# Around the Serine: Designing a Binder for an Acyl Carrier Protein

The most distinctive residue at this site is a serine. In acyl carrier proteins, it is the residue that carries the phosphopantetheine arm, to which growing acyl chains are attached. The target here is the acyl carrier protein from Cyanophyceae, and the binder is a 72-residue minibinder.

Target sequence: MIDEIKGLLEDVKGVPGFSKELSDSTNIIEDVKLDSLEMINFMLKIENELKVEIDFEQLEFSYFSSIKAFSEFLSKMKRLN

Starting binder sequence: GLREAIADITQAIAEKQESAARERAGYLARIPTDGSLTKEYWAFELRVIQELFNMLAIRGRLIRELKAELAQ

Predicted structure:
Amino acid sequence: MIDEIKGLLEDVKGVPGFSKELSDSTNIIEDVKLDSLEMINFMLKIENELKVEIDFEQLEFSYFSSIKAFSEFLSKMKRLN
Amino acid sequence: GLREAIADITQAIAEKQESAARERAGYLARIPTDGSLTKEYWAFELRVIQELFNMLAIRGRLIRELKAELAQ
Repeated sequence: MIDEIKGLLEDVKGVPGFSKELSDSTNIIEDVKLDSLEMINFMLKIENELKVEIDFEQLEFSYFSSIKAFSEFLSKMKRLN
Repeated sequence: GLREAIADITQAIAEKQESAARERAGYLARIPTDGSLTKEYWAFELRVIQELFNMLAIRGRLIRELKAELAQ
């Protein structure tokens, strides 16, 4: 799931090769610095491409502290079939 | 009812996105020539992200409540 998240971050930023600069410890908010439009687009891509339903009531900014932390959060979300 | 509440929050989300886009354009016009993000601009983006996440949480709860009612 981590590599998929990196790919979707590259898609949102629109910079070819961006995902190769990312690591499991990359902070999605502080290091990637998504603006609010990019963040919403990212969350929609996560749901559509990874087939999960994000429960925003459980979402906290701390889960963006690393790609690994965000991957762990997504593993707890309901799968969309 | 729940359908009206869902429609209202959906509209509020769209309006927030539109107003945020206008405000962002103002900040971007004032970003220093070195390209650095100002603390003020970044605080604005984080604030909008949190507001949108809160609205999406409300909408998600309302949708789940409606689905539960319709399943009965």

That serine is the target's S36. An acidic neighbor, D35, sits on one side and a greasy one, L37, on the other. Nearby, M39, I40, M43, F56, L59, F61 and F64 offer a hydrophobic surface, while E47, E53, D55 and E57 add negative charge.

The starting binder meets this site mostly with its second helix. F53 packs against the hydrophobic surface, I49 and E45 sit near S36, W42 reaches toward I29, K33 and L34, and R61 and R64 pair with target acids. From the first helix, R24 hydrogen-bonds to S36.

Each round below tests one or two swaps on the best design so far, the baseline. Structures and outcomes alike are computed predictions, and no experiment has checked any of them.

## Beside the serine: E45 and I49

The first round is E45T + I49V. The binder's E45 hydrogen-bonds to S36, through both its side chain and its backbone, and packs on D35 despite the like charge. I49 packs on S36, M39 and F61.

Carrying E45T + I49V, the binder is predicted to bind far worse than the baseline. The model settles on no trustworthy arrangement, so the new contacts can't be read. Both replacements are smaller, which may leave the area around S36 less well filled, but the round can't say which swap matters more. The starting design remains the baseline.

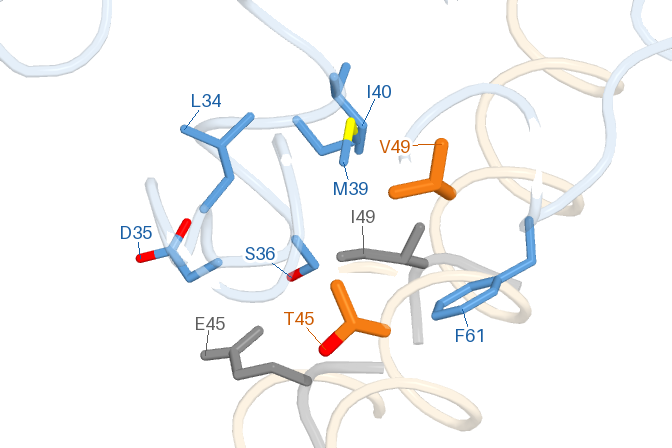
Close-up of E45T + I49V, with the old side chains in gray, the new ones in orange and target residues L34, D35, S36, M39, I40 and F61 in blue. Throughout, dashed lines are the polar contacts of just the one model drawn; the description keeps to bonds found in a majority of the models.

## Toward F56: position 56

Next comes L37A + L56K, both on the binder's second helix. The binder's own L37 has no lasting contact with the target, while its L56 packs on the target's F56.

Seemingly, the L37A + L56K variant's predicted affinity for the target is far lower than the baseline's. Again the predicted complex is too uncertain to interpret. One plausible factor is the charged lysine replacing a greasy side chain beside an aromatic ring, though L37A could also contribute. The baseline doesn't change.

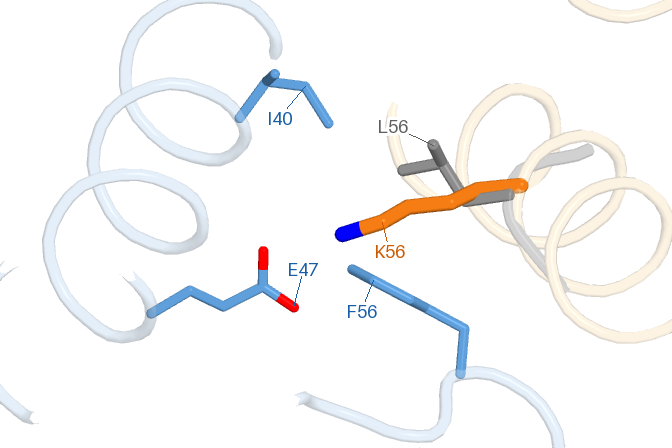
Close-up of L56K, with the variant laid onto the earlier design's pose and target residues I40, E47 and F56 shown.

## The first helix reaches S36: R24

R24A shortens the arginine that hydrogen-bonds to S36 from the binder's first helix.

Following R24A, the modelled complex shows essentially unchanged binding. A24 makes no lasting contact with the target, so the arginine's hydrogen bond is gone. In this context, that single bond seems to contribute little overall. With no gain to keep, R24 stays in the baseline.

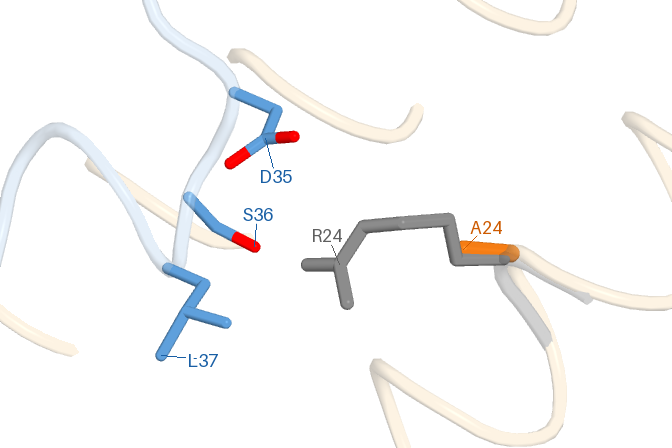
Close-up of R24A, with target residues D35, S36 and L37 shown.

R24L tests the same position with a larger, greasy side chain, again replacing the arginine that bonds to S36.

In terms of binding the target, R24L presumably makes the binder far inferior to the baseline. L24 finds no steady partner either, and elsewhere E45 is no longer close to D35 and R61 stops packing on E57. Losing the S36 bond can't be the explanation, since R24A loses it too. An unpaired hydrophobic side chain near polar S36 may be a poor fit, but the contacts don't settle the matter. R24 is kept.

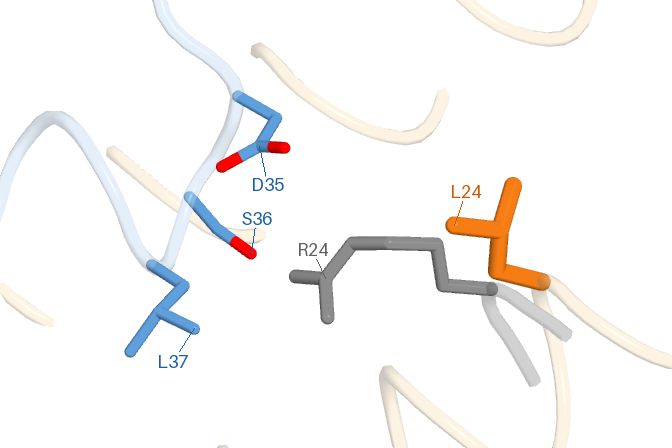
Close-up of R24L, with target residues D35, S36 and L37 shown.

## Two helices at once: Q17 and E45

Q17M + E45D changes both helices. Q17, on the first, only grazes I40. E45 is the residue that hydrogen-bonds to S36 and lies against D35.

Here's the takeaway for Q17M + E45D: predicted binding deteriorates. The binder shifts on the target. M17 now packs on L37, I40, N41 and L44, and D45 still hydrogen-bonds to S36. R24 swings to D35, forming a salt bridge, but loses its bond to S36, while W42 no longer packs on I29 or K33. The added contacts don't explain the weaker prediction; the shift itself may carry a cost. Neither swap is carried forward.

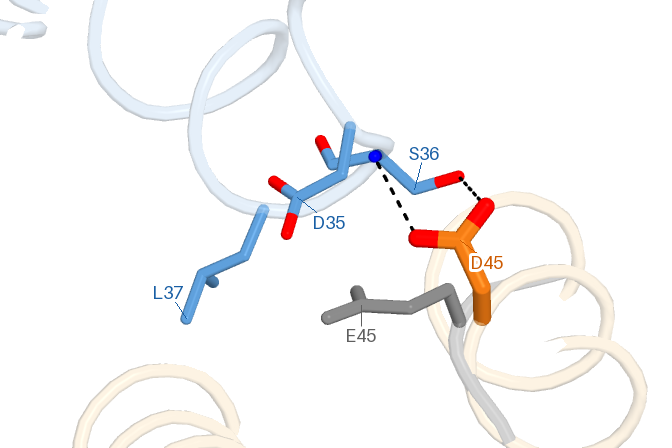
Close-up of E45D, with the old binder laid onto the new pose and target residues D35, S36 and L37 shown.

## The I29–L34 edge: position 42

W42R + L56I starts from a tryptophan packed on I29, K33 and L34, and a leucine packed on the target's F56.

Now, when it comes to W42R + L56I, predicted binding to the target gets better. R42's side chain hydrogen-bonds to the backbone of I29 and L34 and still packs on K33. I56 keeps the packing on F56. The new hydrogen bonds are a likely source of the gain, although the two swaps came together and neither can claim it alone. Both enter the baseline.

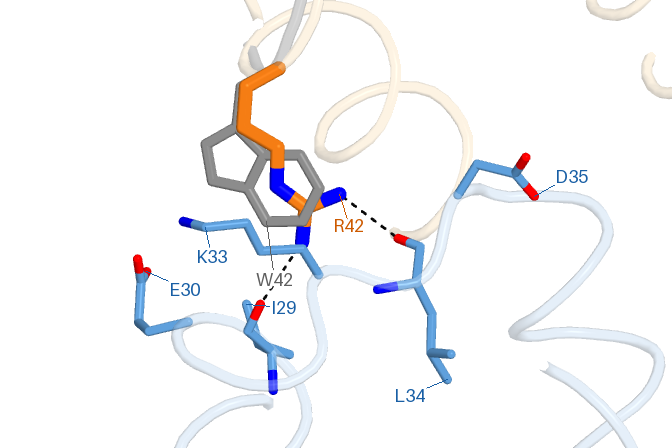
Close-up of W42R, with target residues I29, E30, K33, L34 and D35 shown.

R42M + A57S then replaces that new arginine, along with A57, which packs on F56 and E57.

Carrying R42M + A57S, the binder is predicted to bind far worse than the baseline. The prediction gives no reliable placement for either new side chain. Methionine can't supply the arginine's hydrogen bonds, which may matter here, but the serine swap clouds the reading. R42 and A57 remain.

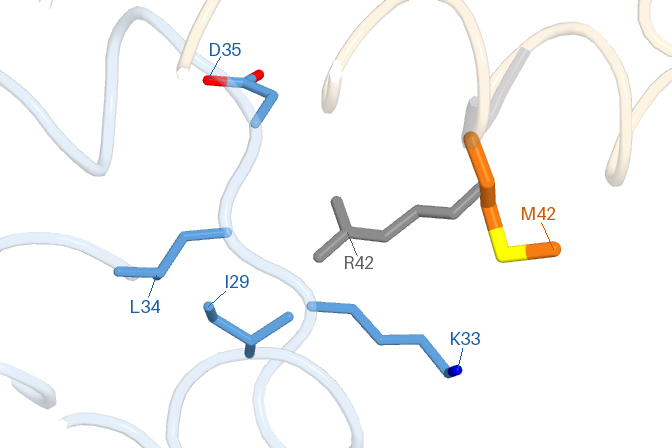
Close-up of R42M, with the variant laid onto the earlier design's pose and target residues I29, K33, L34 and D35 shown.

R42L takes on the arginine alone, with its bonds to the backbone of I29 and L34 and its packing on K33.

Seemingly, the R42L variant's predicted affinity for the target is far lower than the baseline's. L42 holds no steady contact with the target. Leucine is greasy and can't form side-chain hydrogen bonds, so losing those bonds is a reasonable explanation. Because this swap was made alone, it is the clearest evidence for R42, which stays.

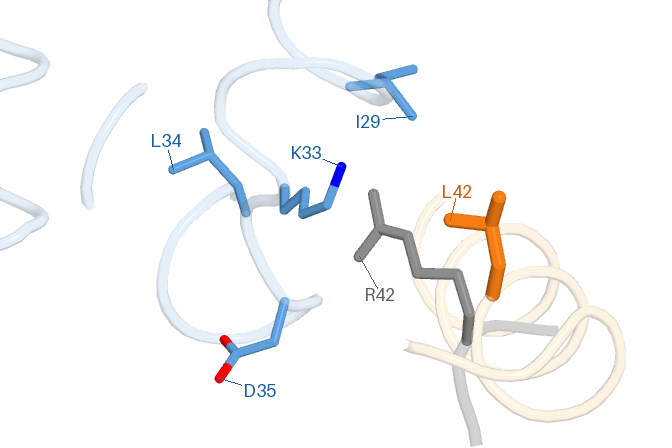
Close-up of R42L, with target residues I29, K33, L34 and D35 shown.

## Back to the serine: E45 alone

E45D now stands by itself. As before, E45 packs on D35 and hydrogen-bonds to S36 and its backbone.

Following E45D, the modelled complex shows severely impaired binding. D45 still packs on D35 but has lost the hydrogen bonds to S36, even as R24 gains packing on D35. Aspartate has the same charge as glutamate but is shorter, so reach is the likely problem. In the earlier round, D45 kept its bonds to S36 only in a shifted pose. E45 stays.

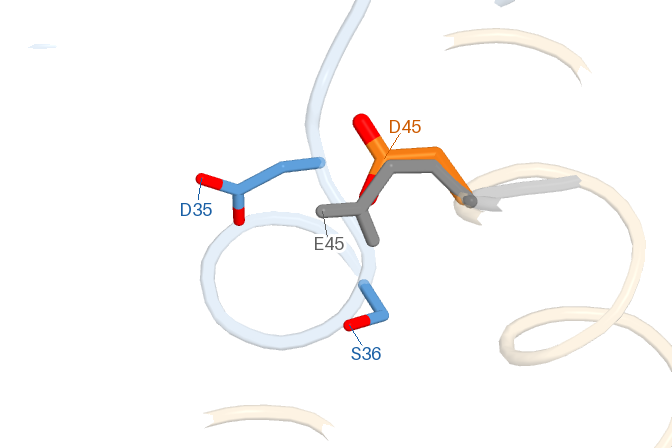
Close-up of E45D, with target residues D35 and S36 shown.

## Away from the contact surface: T10 and K16

T10S + K16H changes two first-helix residues that have no lasting contact with the target.

In terms of binding the target, T10S + K16H presumably makes the binder far inferior to the baseline. S10 and H16 don't touch the target either, so the contacts offer no explanation. An effect on the binder's own fold is possible, but nothing here shows it. Both original residues are retained.

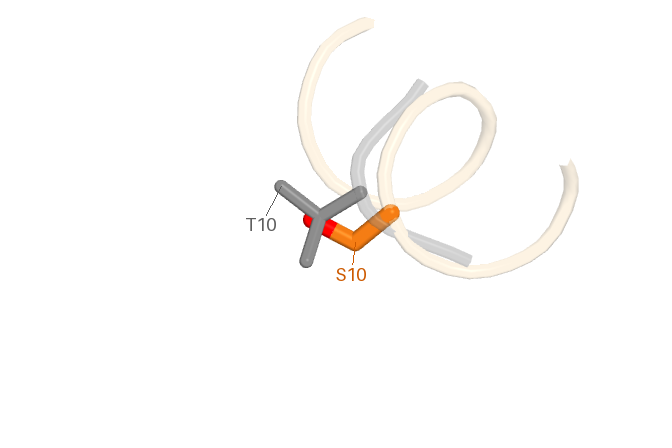
Close-up of T10S, where no target residue is close enough to be drawn.

## The first helix meets L37 and I40: Q17

Q17L returns to the glutamine that lightly brushes I40, this time without a partner swap.

Here's the takeaway for Q17L: predicted binding improves. L17 makes light contact with both L37 and I40, and R24 now also packs on D35. A greasy side chain probably suits these two hydrophobic neighbors better than a polar glutamine. The earlier Q17M result doesn't contradict this, because it came with E45D. L17 joins the baseline.

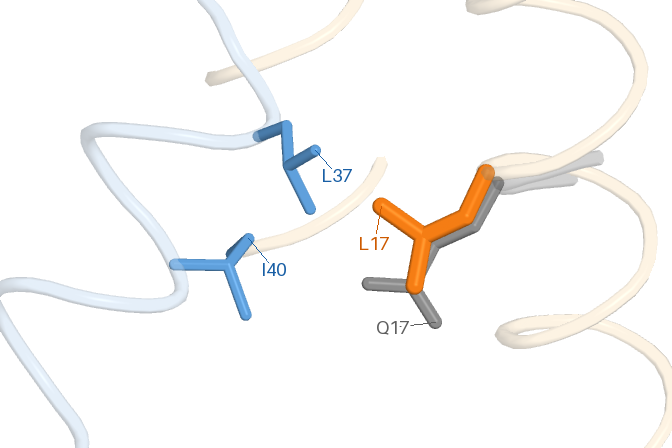
Close-up of Q17L, with target residues L37 and I40 shown.

## The hydrophobic center: F53 and its neighbors

F53Y alters the binder's most connected side chain. F53 packs on M39, I40, M43, F56, L59, F61 and F64.

Now, when it comes to F53Y, predicted binding to the target gets much worse. The model can't place the variant with confidence. Tyrosine keeps the aromatic ring but adds a polar hydroxyl, which is probably unwelcome among so many greasy side chains. F53 remains.

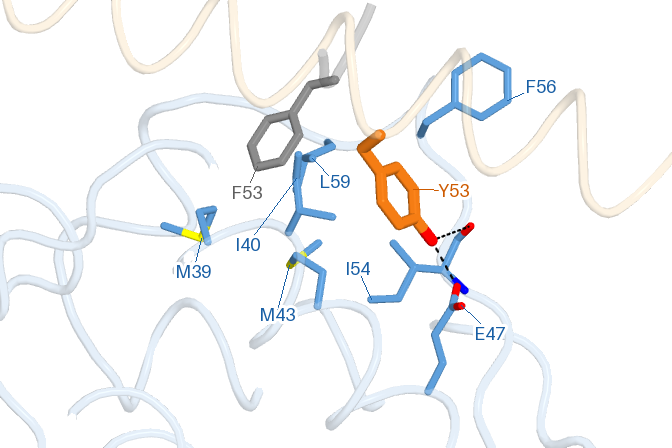
Close-up of F53Y, with target residues M39, I40, M43, E47, I54, F56 and L59 shown.

I49L + F53T changes that phenylalanine again, together with I49, which packs on S36, M39 and F61.

Carrying I49L + F53T, the binder is predicted to bind far worse than the baseline. No dependable set of contacts emerges. Threonine is smaller and more polar than phenylalanine, so it likely fills the hydrophobic surface poorly, but I49L may share the blame. Both old residues stay.

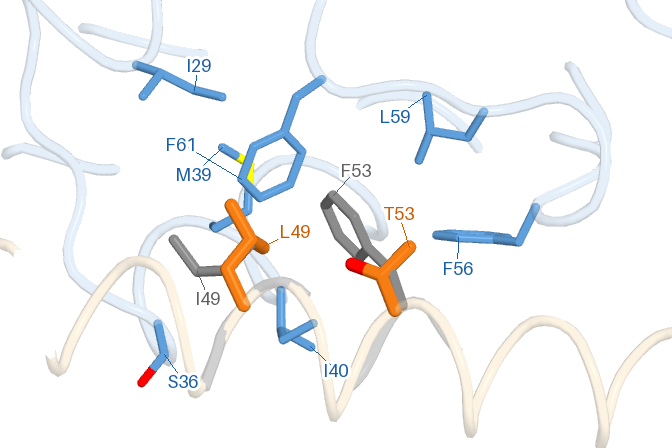
Close-up of I49L + F53T, with the variant laid onto the earlier design's pose and target residues I29, S36, M39, I40, F56, L59 and F61 shown.

L52M + F53L keeps both positions hydrophobic. L52 packs on I40, and F53 still covers its broad patch.

Seemingly, the L52M + F53L variant's predicted affinity for the target is far lower than the baseline's. The modelled interface is again too unsure to read. Leucine is greasy but lacks an aromatic ring, so hydrophobicity alone may not be enough at position 53. The separate effect of L52M is unknown. Neither swap is adopted.

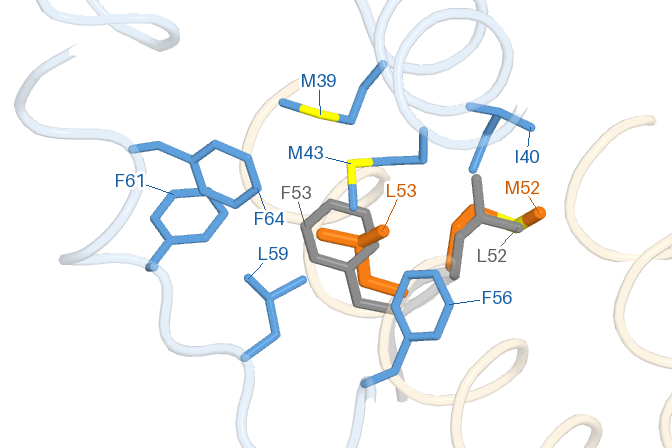
Close-up of L52M + F53L, with target residues M39, I40, M43, F56, L59, F61 and F64 shown.

## The acidic side: position 60

P32K + G60K adds two lysines where neither original residue has a steady contact with the target.

Following P32K + G60K, the modelled complex shows improved binding. K60 forms a salt bridge with E47 and packs on F56, while K32 touches nothing on the target. L17 now packs on L37, and L46 on I29. In exchange, Q50 loses F61, and A57 and R61 stop packing on E57. Opposite charges make K60 a likely contributor, though P32K wasn't tested separately. Both lysines enter the baseline.

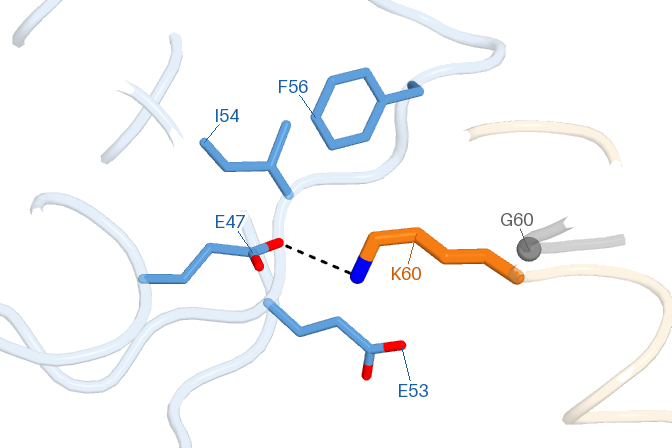
Close-up of G60K, with target residues E47, E53, I54 and F56 shown.

I49Q + A57H revisits two second-helix positions: I49, packed on S36, M39 and F61, and A57, packed on F56.

In terms of binding the target, I49Q + A57H presumably makes the binder inferior to the baseline. Q49 packs only on M39. H57 hydrogen-bonds to E57, but R61 loses its salt bridge there. F53 lets go of F61, while I56 gains I40. Polar glutamine is probably a weaker match for this hydrophobic patch, though the histidine's share can't be separated. I49 and A57 stay.

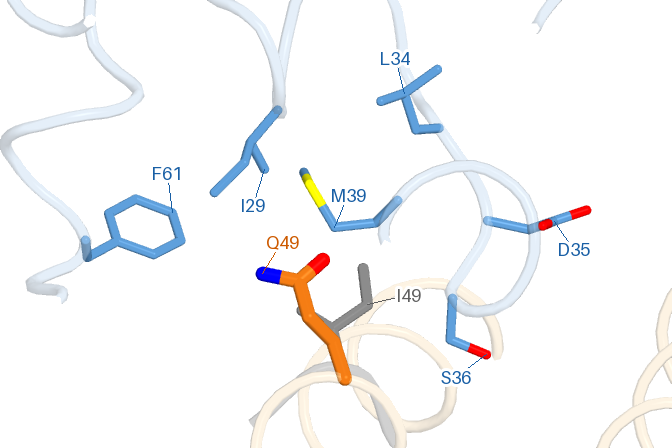
Close-up of I49Q, with target residues I29, L34, D35, S36, M39 and F61 shown.

E45Q + F53A changes the glutamate beside S36 and the phenylalanine at the center of the hydrophobic surface.

Here's the takeaway for E45Q + F53A: predicted binding deteriorates sharply. The complex can't be modelled with confidence. Glutamine removes E45's charge and alanine removes most of F53's bulk; the latter would likely leave the hydrophobic surface poorly covered, but the pair can't be untangled. Neither is carried forward.

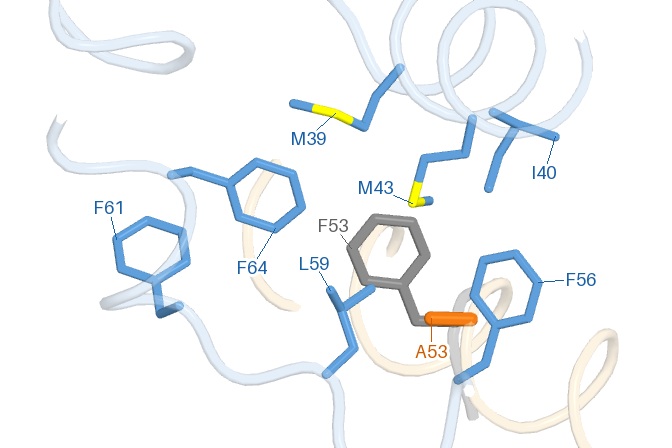
Close-up of F53A, with target residues M39, I40, M43, F56, L59, F61 and F64 shown.

## The final design

The best design overall is the baseline that emerged from P32K + G60K. It carries Q17L, P32K, W42R, L56I and G60K, and is predicted to bind far better than the starting design.

Final binder sequence: GLREAIADITQAIAEKLESAARERAGYLARIKTDGSLTKEYRAFELRVIQELFNMIAIRKRLIRELKAELAQ

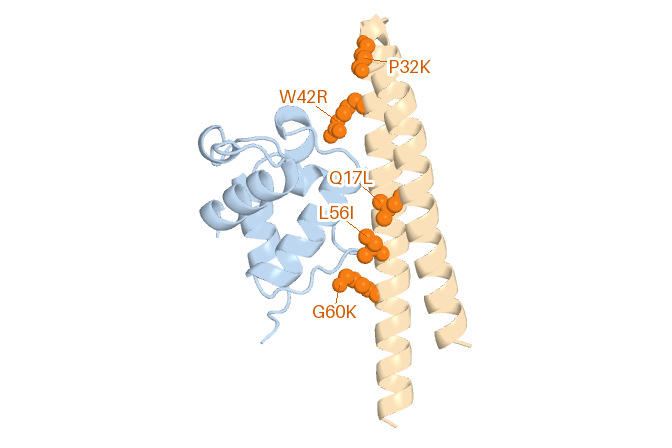
The whole final complex, with the target in pale blue, the binder in pale orange and the side chains that differ from the start as orange spheres.

## What this target wants from a binder

The predictions favor a phenylalanine at binder position 53, spread over M39, I40, M43, F56, L59, F61 and F64. Tyrosine alone is far worse, and threonine, leucine and alanine all fail in company. The safest reading is to keep this side chain large, aromatic and free of added polarity.

Beside S36, they favor glutamate at position 45. Aspartate alone is predicted to be much worse, so matching the charge isn't enough. Threonine and glutamine also appear in losing pairs. Isoleucine is the best-supported choice at position 49, although valine, leucine and glutamine were never tried there alone.

At position 42, arginine suits the exposed backbone of I29 and L34. Leucine alone does badly, so a greasy replacement is best avoided. At position 17, the opposite holds: leucine suits L37 and I40 better than glutamine does.

Near F56, a hydrophobic side chain at position 56 looks sensible, with isoleucine in the final design and lysine in a losing pair. Four residues along, lysine at position 60 can pair with E47, and R61 and R64 can both pair with E57. Positive charge therefore seems most useful where it meets the target's acids.

Position 24 asks for more caution. Alanine was tolerated in the starting design and leucine was not, while the final arginine engages both D35 and S36. Finally, T10S + K16H warns that residues without target contacts aren't automatically free to change.